# Side-chain replacements in a nanobody against bacterial ferredoxin

Target, a bacterial ferredoxin: MKEIPPPLPESISVAQQRMVEQLGVRHIRRHVLLCCDQTKPKCCDKQRSLIAWEYLKNRLEDLGLTGQGGVYRTKANCLRVCLGGPIAVVYPEGAWYAACDPPVLERIIQQHLIGGRVVSEHLIHLHPLPDQTAGRQGA

Starting nanobody, numbered sequentially along the chain: EVKLVESGGGLVQPGGSLRLSCAASGSLSDFLPLGWYRQTPGKQRDLVADISKKGNTHYGDSVKGRFTISRDNTKNTVYLQMNSLKPEDTAVYYCYGVQPLLLLYWGQGTQVTVSS

Co-folded model of the target and the binder:
């Protein structure tokens, strides 16, 4: 029979809030998720996906775009679009990209993450999440 | 109010050199990356070069080995040294910079014309 685990110590909660601030979570303008380091590498082979991830990570860090820069990045084991990888998605625009090797990632960084314009090359689909507040203000 | 102002464009013969300058109204340390794009009429803007806050540089394939980007924080200026110029380098050159929260700033552009 499983007992309910005890609550986390307050010192851990304080440390988590410091991490949130240091990572710039409150300042995110665009969030890129990349399918890489896959347990089952269906979208592309694992080595190719890790090359793409290291490029994205290192290039964003070098440009200063992480943290207070306004770009957040996440390694995702799978994004469920398991063909033509590496697969990336960028929010808030909801732009899904195929074949995200370093040259394609550089285009996404410059034109989309910095410039705010979706890259039409290698775009799989575009679906921004609905704005929940717009419909209620009409009442 | 943040401004980026380019200078140094002009007419030059093939094989010649030009140095473009981009002066910031504030400190260069207020920018994360700084760089240059260029645009010919009827074509998309091409990345020419960028320089990170740490001084690391990145170049577009068509200019690698011929162009050098640099920054001088004491003069609040970014430079683009353009050597071995070709007619294909004819374009309007735009300075750009990014501040925290992805705030993007562009200069007004400076014309470079490479013609015999």
């Amino acid at each position: 029979m499983k007992e309910i685990p005890p609550p986390l110590p307050e010192s851990i909660s304080v440390a988590q809030q410091r991490m949130v601030e240091q990572l710039g979570v409150r300042h995110i303008r665009r969030h890129v998720l990349l399918c890489c380091d896959q347990t089952k590498p269906k979208c592309c082979d694992k080595q190719r996906s890790l090359i793409a991830w290291e490029y994205l990570k290192n290039r964003l860090e070098d440009l200063g775009l992480t943290g207070q820069g306004g770009v957040y990045r996440t390694k995702a084991n799978c994004l469920r679009v398991c063909l033509g990888g590496p697969i990336a998605v960028v929010y808030p625009e909801g732009a899904w990209y195929a074949a995200c090797d370093p040259p394609v990632l550089e285009r996404i960084i410059q034109q989309h993450l910095i410039g705010g314009r979706v890259v039409s090359e290698h775009l799989i689909h575009l679906h921004p999440l609905p704005d929940q507040t717009a419909g209620r203000q009409g009442a | 109010e943040v401004k980026l102002v380019e200078s140094g464009g002009g007419l030059v013969q093939p094989g010649g050199s030009l140095r473009l300058s981009c002066a910031a109204s504030g400190s260069l340390s207020d920018f994360l990356p700084l760089g240059w794009y260029r645009q010919t009429p009827g074509k998309q803007r091409d990345l020419v070069a960028d320089i990170s806050k740490k001084g690391n540089t990145h170049y577009g394939d068509s200019v690698k080995g011929r162009f050098t980007i640099s920054r001088d924080n004491t003069k609040n200026t970014v430079y683009l040294q353009m050597n071995s110029l070709k007619p294909e380098d004819t374009a309007v050159y735009y300075c750009y910079g990014v501040q925290p929260l992805l705030l993007l700033y562009w200069g007004q552009g400076t014309q470079v014309t490479v013609s015999s």

All structures and binding effects described here came from computation, and none was measured.

## Variant 1: P33V, N56S, P100A, L101Y

Entry P33V, N56S, P100A, L101Y — predicted effect: unfavorable for binding. In CDR1, Pro33 had rested against target Leu63 and Leu65, whereas valine reached only Leu63. In CDR2, Ser56 lost the hydrogen bond that asparagine had made to target Asp62. In CDR3, Ala100 stayed against target Gln68, while Tyr101 gained a hydrogen bond to target His27 but gave up packing against Arg29.

These losses may have added up, but no single replacement could be blamed. The starting design remained the reference.

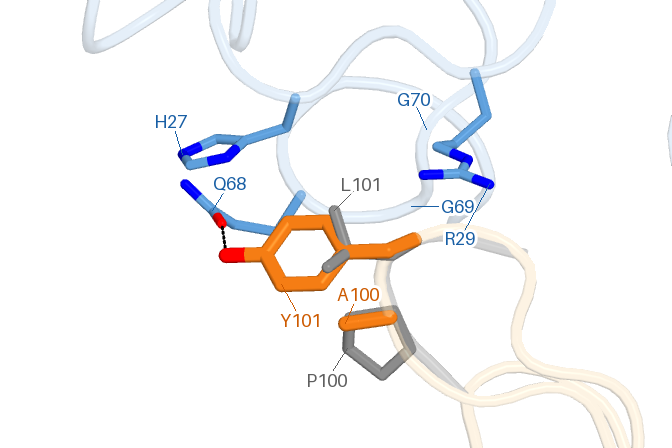
L101Y and P100A near target His27, Arg29 and Gln68, with old side chains in gray, new ones in orange and target residues in blue. Throughout, dashed lines are the polar contacts of just the one model drawn; the text follows the consensus of the predictions, so the two can differ.

## Variant 2: N56K

The sequence containing N56K was predicted to bind the target about as tightly as the reference. Lysine exchanged the hydrogen bond to target Asp62 for a salt bridge, while binder Ser52 lost its packing against that aspartate. One polar contact apparently stood in for another, and the replacement was not kept.

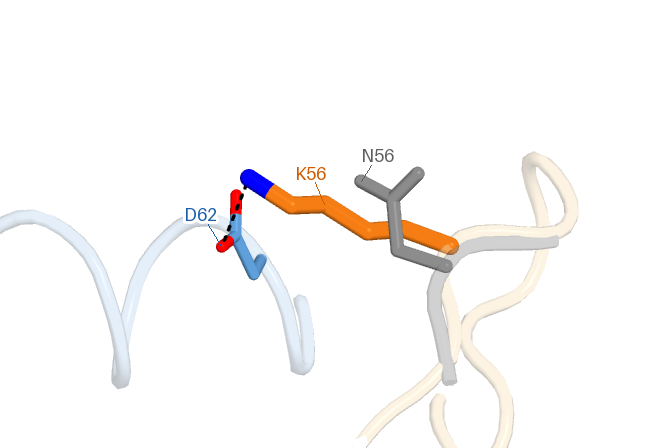
N56K beside target Asp62.

## Variant 3: Y96F

Y96F left the nanobody an about equally good binder in the prediction. Tyrosine and phenylalanine at this CDR3 position both only grazed target Gln110, suggesting that the hydroxyl had little to do in this setting. The reference was unchanged.

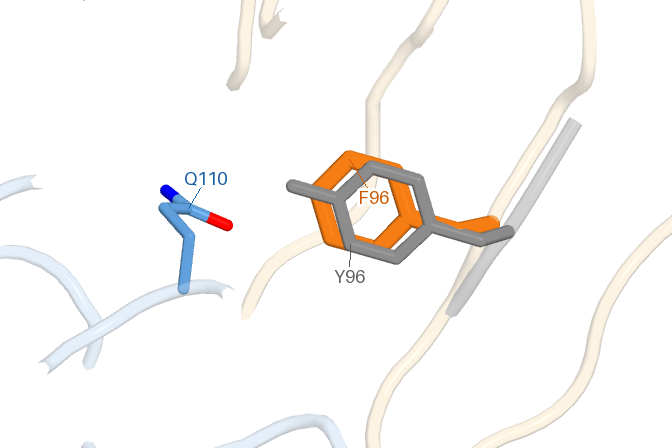
Y96F beside target Gln110.

## Variant 4: L32M, P33G, N56D, L104D

Entry L32M, P33G, N56D, L104D — predicted effect: strongly unfavorable for binding. The variant could not be placed reliably on the target, so only the old contacts offered clues. Leu32 had been marginal, but glycine removed the ring that met target Leu63 and Leu65. Asp56 risked repelling target Asp62, and Asp104 put a charge where leucine had covered target Ile114. Any of these could have contributed, and none was kept.

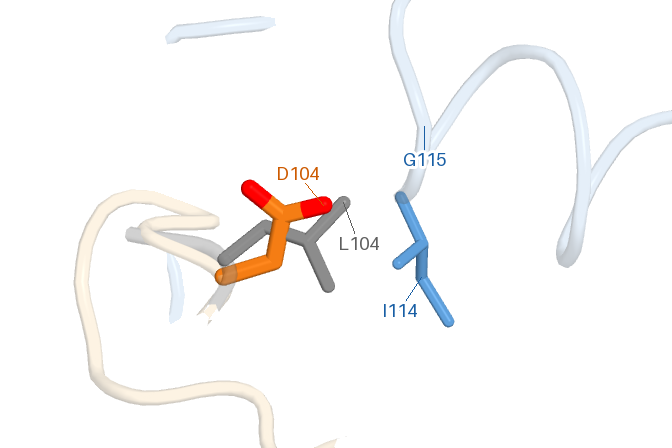
L104D, overlaid on the reference pose, near target Ile114 and Gly115.

## Variant 5: P33W

The sequence containing P33W was predicted to bind far more loosely. Proline had fitted against target Leu63 and Leu65, but with tryptophan no dependable complex emerged. The large indole was probably too bulky for this nonpolar site, and the reference retained Pro33.

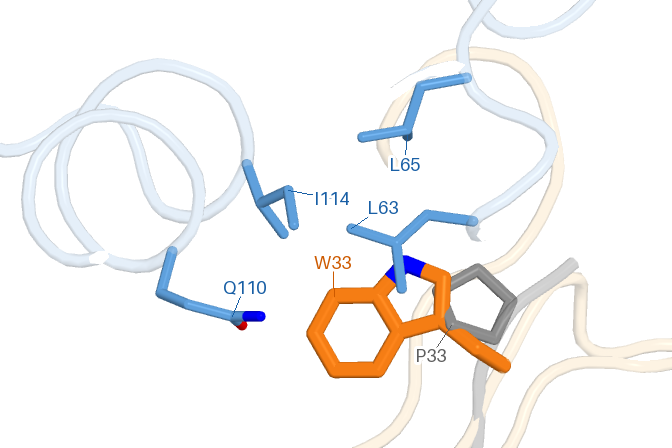
P33W among target Leu63, Leu65, Gln110 and Ile114.

## Variant 6: P33I, D50N, N56K, L101E

Together, P33I, D50N, N56K and L101E left the nanobody a stronger predicted binder. Ile33 kept target Leu63 and Leu65 and also reached Ile114, covering more nonpolar surface. In CDR2, Asp50 had formed a salt bridge with target Arg59 but lay near the like charge of Glu106. Neutral Asn50 instead hydrogen-bonded to target Gln110, which lost its bond to binder Tyr37. Lys56 again paired with target Asp62.

Glu101 preserved leucine's packing and its main-chain bonds to target Gln68 and Gly69. Its carboxylate added a hydrogen bond to target His27 and a salt bridge with Arg29, a natural match for this basic patch. Elsewhere, binder Arg45 and Lys54 gained hydrogen bonds to target Arg117 and Glu61, respectively.

The gain could not be assigned to one replacement, although N56K alone had been neutral. All four were carried forward in the new reference.

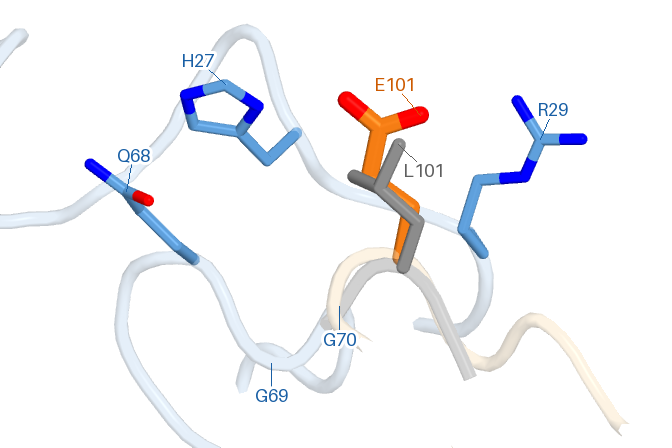
L101E with target His27, Arg29, Gln68 and Gly69.

## Variant 7: N50Y, K54R, H58I, L102F

Entry N50Y, K54R, H58I, L102F — predicted effect: strongly unfavorable for binding. No trustworthy bound arrangement was found. In the reference, CDR2 residues Asn50, Lys54 and His58 had hydrogen-bonded to target Gln110, the Glu61 backbone and Glu106, respectively. CDR3 Leu102 had nestled among target Arg29, Arg30, Gly70 and Val71. Isoleucine could not reproduce the histidine's bond, and the new aromatic rings may have crowded their sites. The set was discarded.

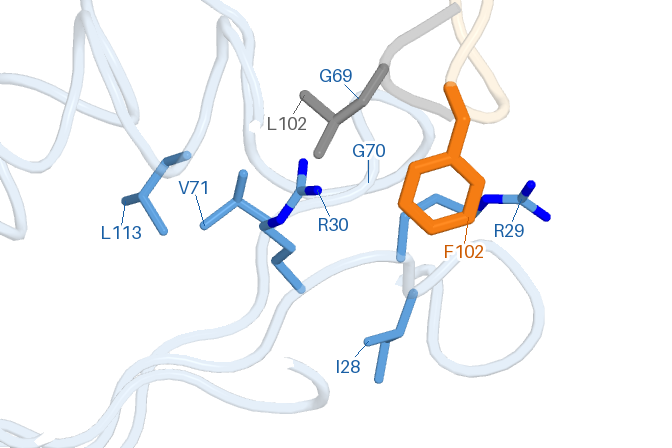
L102F, overlaid on the reference pose, among target Arg29, Arg30, Gly70 and Val71.

## Variant 8: L32M, S52T, E101D, L102I

The sequence containing L32M, S52T, E101D and L102I was predicted to bind much more loosely. Although chemically conservative, the set yielded no reliable complex. The shorter Asp101 may have struggled to reach target His27 and Arg29. Branching near the backbone could have disturbed binder position 52 against target Leu63, or position 102 against target Val71. These possibilities were not separated, and the reference stood.

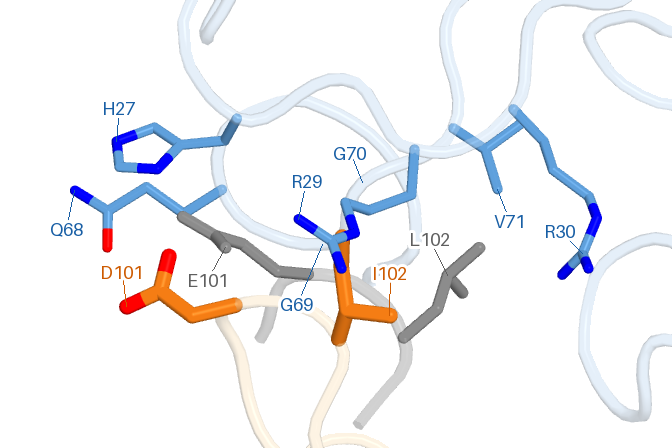
L102I and E101D, overlaid on the reference pose, near target His27, Arg29, Arg30 and Val71.

## Variant 9: S52R

S52R left the nanobody a far weaker predicted binder. Ser52 had hydrogen-bonded to the backbone of target Asp62 and lain against Leu63, whereas the variant's placement was uncertain. Despite the nearby acid, arginine was probably too large for so close an approach. Serine was retained.

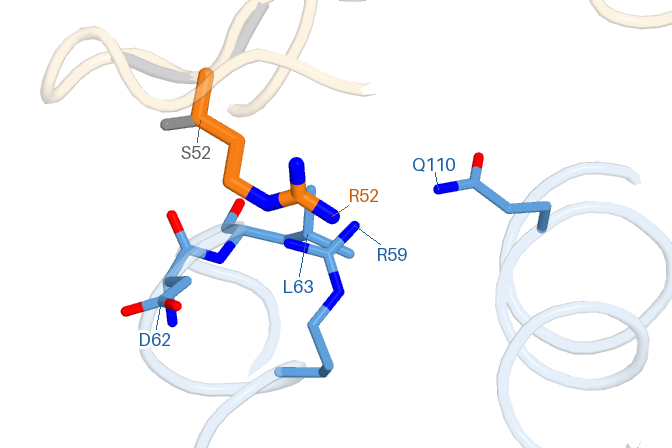
S52R, overlaid on the reference pose, near target Arg59, Asp62 and Leu63.

## Variant 10: L104Q

Entry L104Q — predicted effect: favorable for binding. In this reference, CDR3 Leu104 only brushed target Ile114 and Gly115. Glutamine formed a hydrogen bond to the Ile114 backbone, suggesting that an amide suited this spot better than a loosely held hydrocarbon. Although binder Ile33 lost its packing with target Leu65, and binder Leu102 with target Gly70, the variant became the reference.

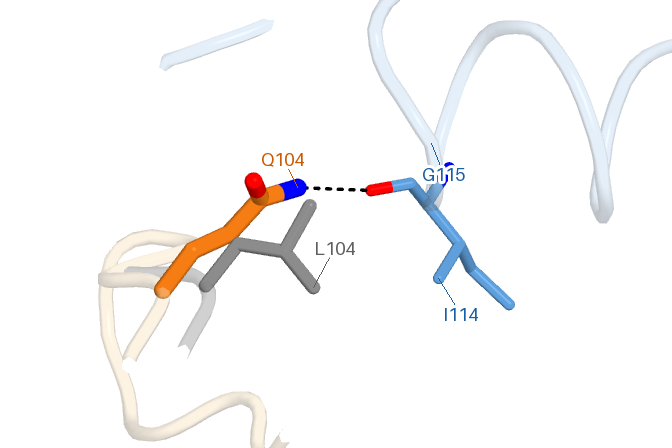
L104Q beside target Ile114 and Gly115.

## Variant 11: L32V

The sequence containing L32V bound with essentially unchanged predicted tightness. CDR1 Leu32 had leaned on target Gly69, while valine made only glancing contact with target Leu63, Gly64 and Leu65. The lost packing seemed to matter little, and the reference kept leucine.

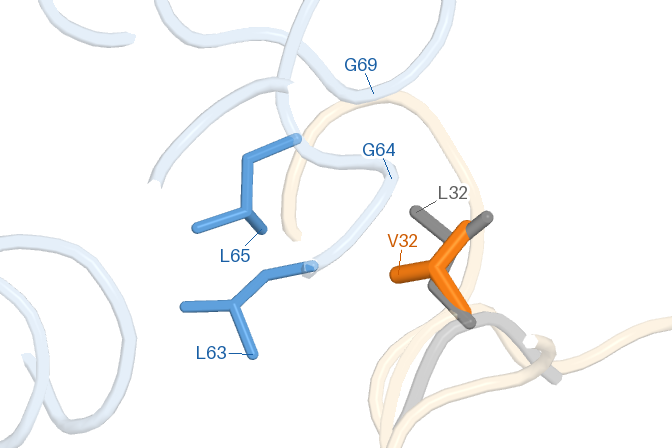
L32V near target Leu63, Gly64, Leu65 and Gly69.

## Variant 12: L32E, T57I, E101Q, L102T

L32E, T57I, E101Q and L102T left the nanobody a much weaker binder in the prediction. There was no credible complex to inspect. Gln101 lacked the charge for a salt bridge with target Arg29, and Thr102 offered less nonpolar surface to target Val71 and its neighbors. Glu32 introduced a charge where leucine had met target Gly69, while CDR2 Thr57 had scarcely reached target Arg59. The CDR3 replacements were plausible but unproven causes, and nothing was carried forward.

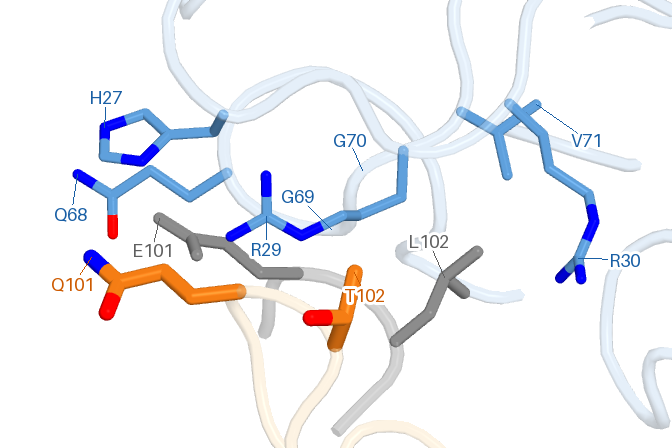
L102T and E101Q, overlaid on the reference pose, near target His27, Arg29, Arg30 and Val71.

## Variant 13: Y96F

Entry Y96F — predicted effect: favorable for binding. Tyr96 now lay against target Ile114, and phenylalanine kept that contact. Binder Leu102 regained target Gly70, and binder Gln104 added a hydrogen bond to the backbone of target Gly115.

The same replacement had been neutral in variant 3. With the ring now against a nonpolar partner, removing its hydroxyl may have let CDR3 settle more closely. This variant became the reference.

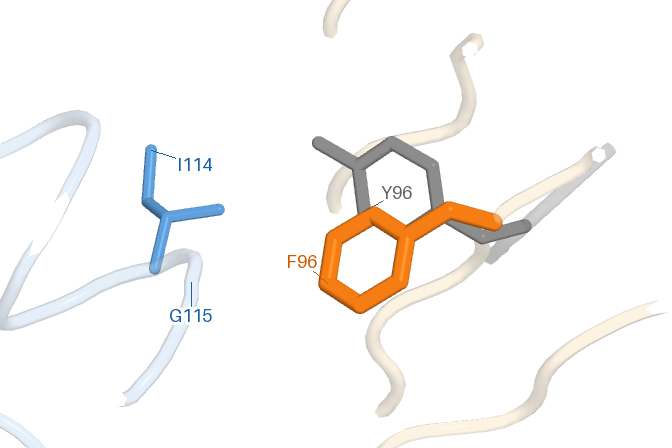
Y96F beside target Ile114 and Gly115.

## Variant 14: E101Y

The sequence containing E101Y was predicted to bind more loosely. Tyrosine retained the packing against target His27 and Arg29 and the main-chain pairing, and added hydrogen bonds with target Gln68 and Arg29. However, the Arg29 salt bridge and the His27 hydrogen bond disappeared. The carboxylate appeared to be worth more than the new contacts, and Glu101 stayed.

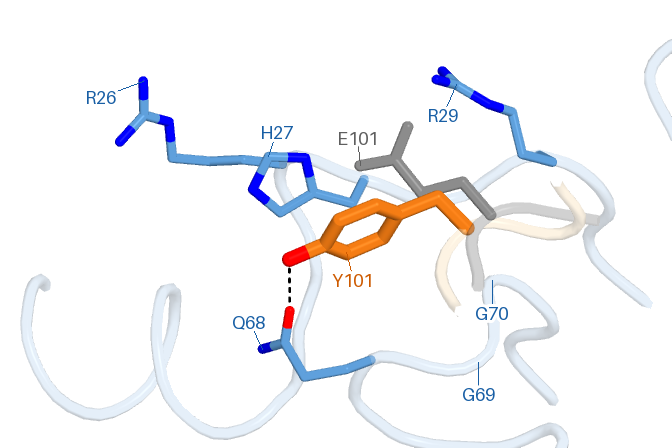
E101Y with target His27, Arg29 and Gln68.

## Variant 15: N50D

N50D left the nanobody a far weaker predicted binder. The hydrogen bond to target Gln110 was lost, and aspartate only skimmed that residue and Ile114. It did not recover the salt bridge with target Arg59 seen in the starting design. An unpaired charge at the interface, possibly still near target Glu106, was a likely cost. The reference kept Asn50.

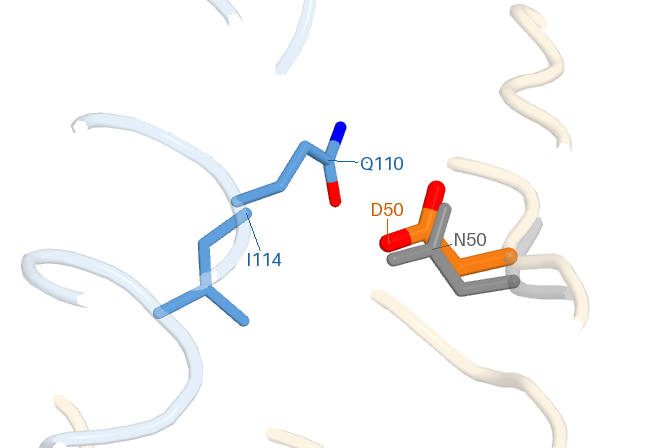
N50D near target Gln110 and Ile114.

## Variant 16: L102R

Entry L102R — predicted effect: strongly unfavorable for binding. Leucine had filled a site lined by target Arg29, Arg30, Gly70 and Val71, and the variant found no convincing placement. A longer, positive side chain probably fitted poorly and was repelled by the target's arginines. It was not adopted.

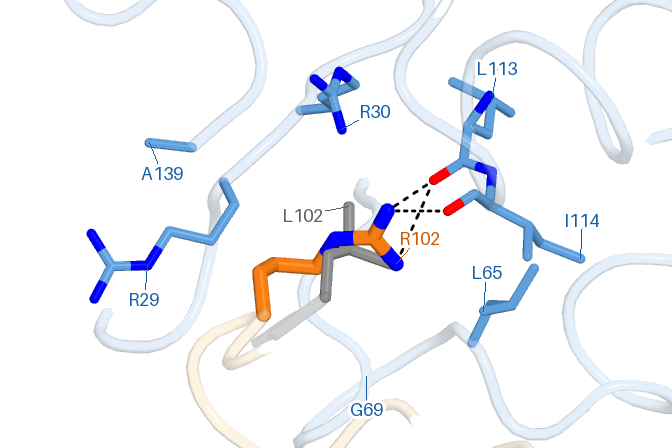
L102R near target Arg29, Arg30, Leu65 and Gly69.

## Final design

The best design was variant 13, carrying P33I, D50N, N56K, Y96F, L101E and L104Q. It was predicted to bind far better than the start, with a confidently modelled interface.

Final sequence: EVKLVESGGGLVQPGGSLRLSCAASGSLSDFLILGWYRQTPGKQRDLVANISKKGKTHYGDSVKGRFTISRDNTKNTVYLQMNSLKPEDTAVYYCFGVQPELLQYWGQGTQVTVSS

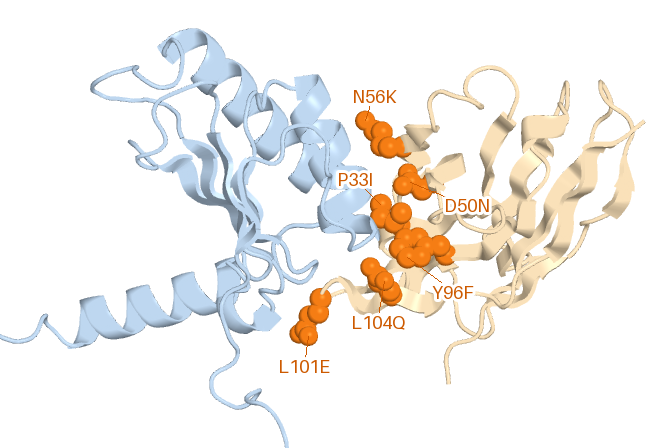
The whole final complex, with the target in pale blue, the binder in pale orange and side chains that differ from the start as orange spheres.

## What this target wants from a binder

The predictions favored a CDR3 whose backbone paired with target Gln68 and Gly69, with glutamate at 101 facing target His27 and Arg29 and leucine at 102 against target Val71. Around target Leu63 and Ile114 they favored nonpolar side chains, Ile33 and Phe96, although isoleucine was never tested alone and phenylalanine helped only in the later background. Neutral amides suited binder position 50, bonding to target Gln110, and position 104, bonding to the backbone of target Ile114 and Gly115. A small Ser52 and the bond from His58 to target Glu106 supported the CDR2 side, while L32V and N56K made little difference by themselves.

The predictions disfavored tryptophan at binder position 33, arginine at 52 or 102, an unpaired aspartate at 50 and tyrosine in place of Glu101. Every variant that replaced Leu102 fared far worse, though only L102R isolated that position.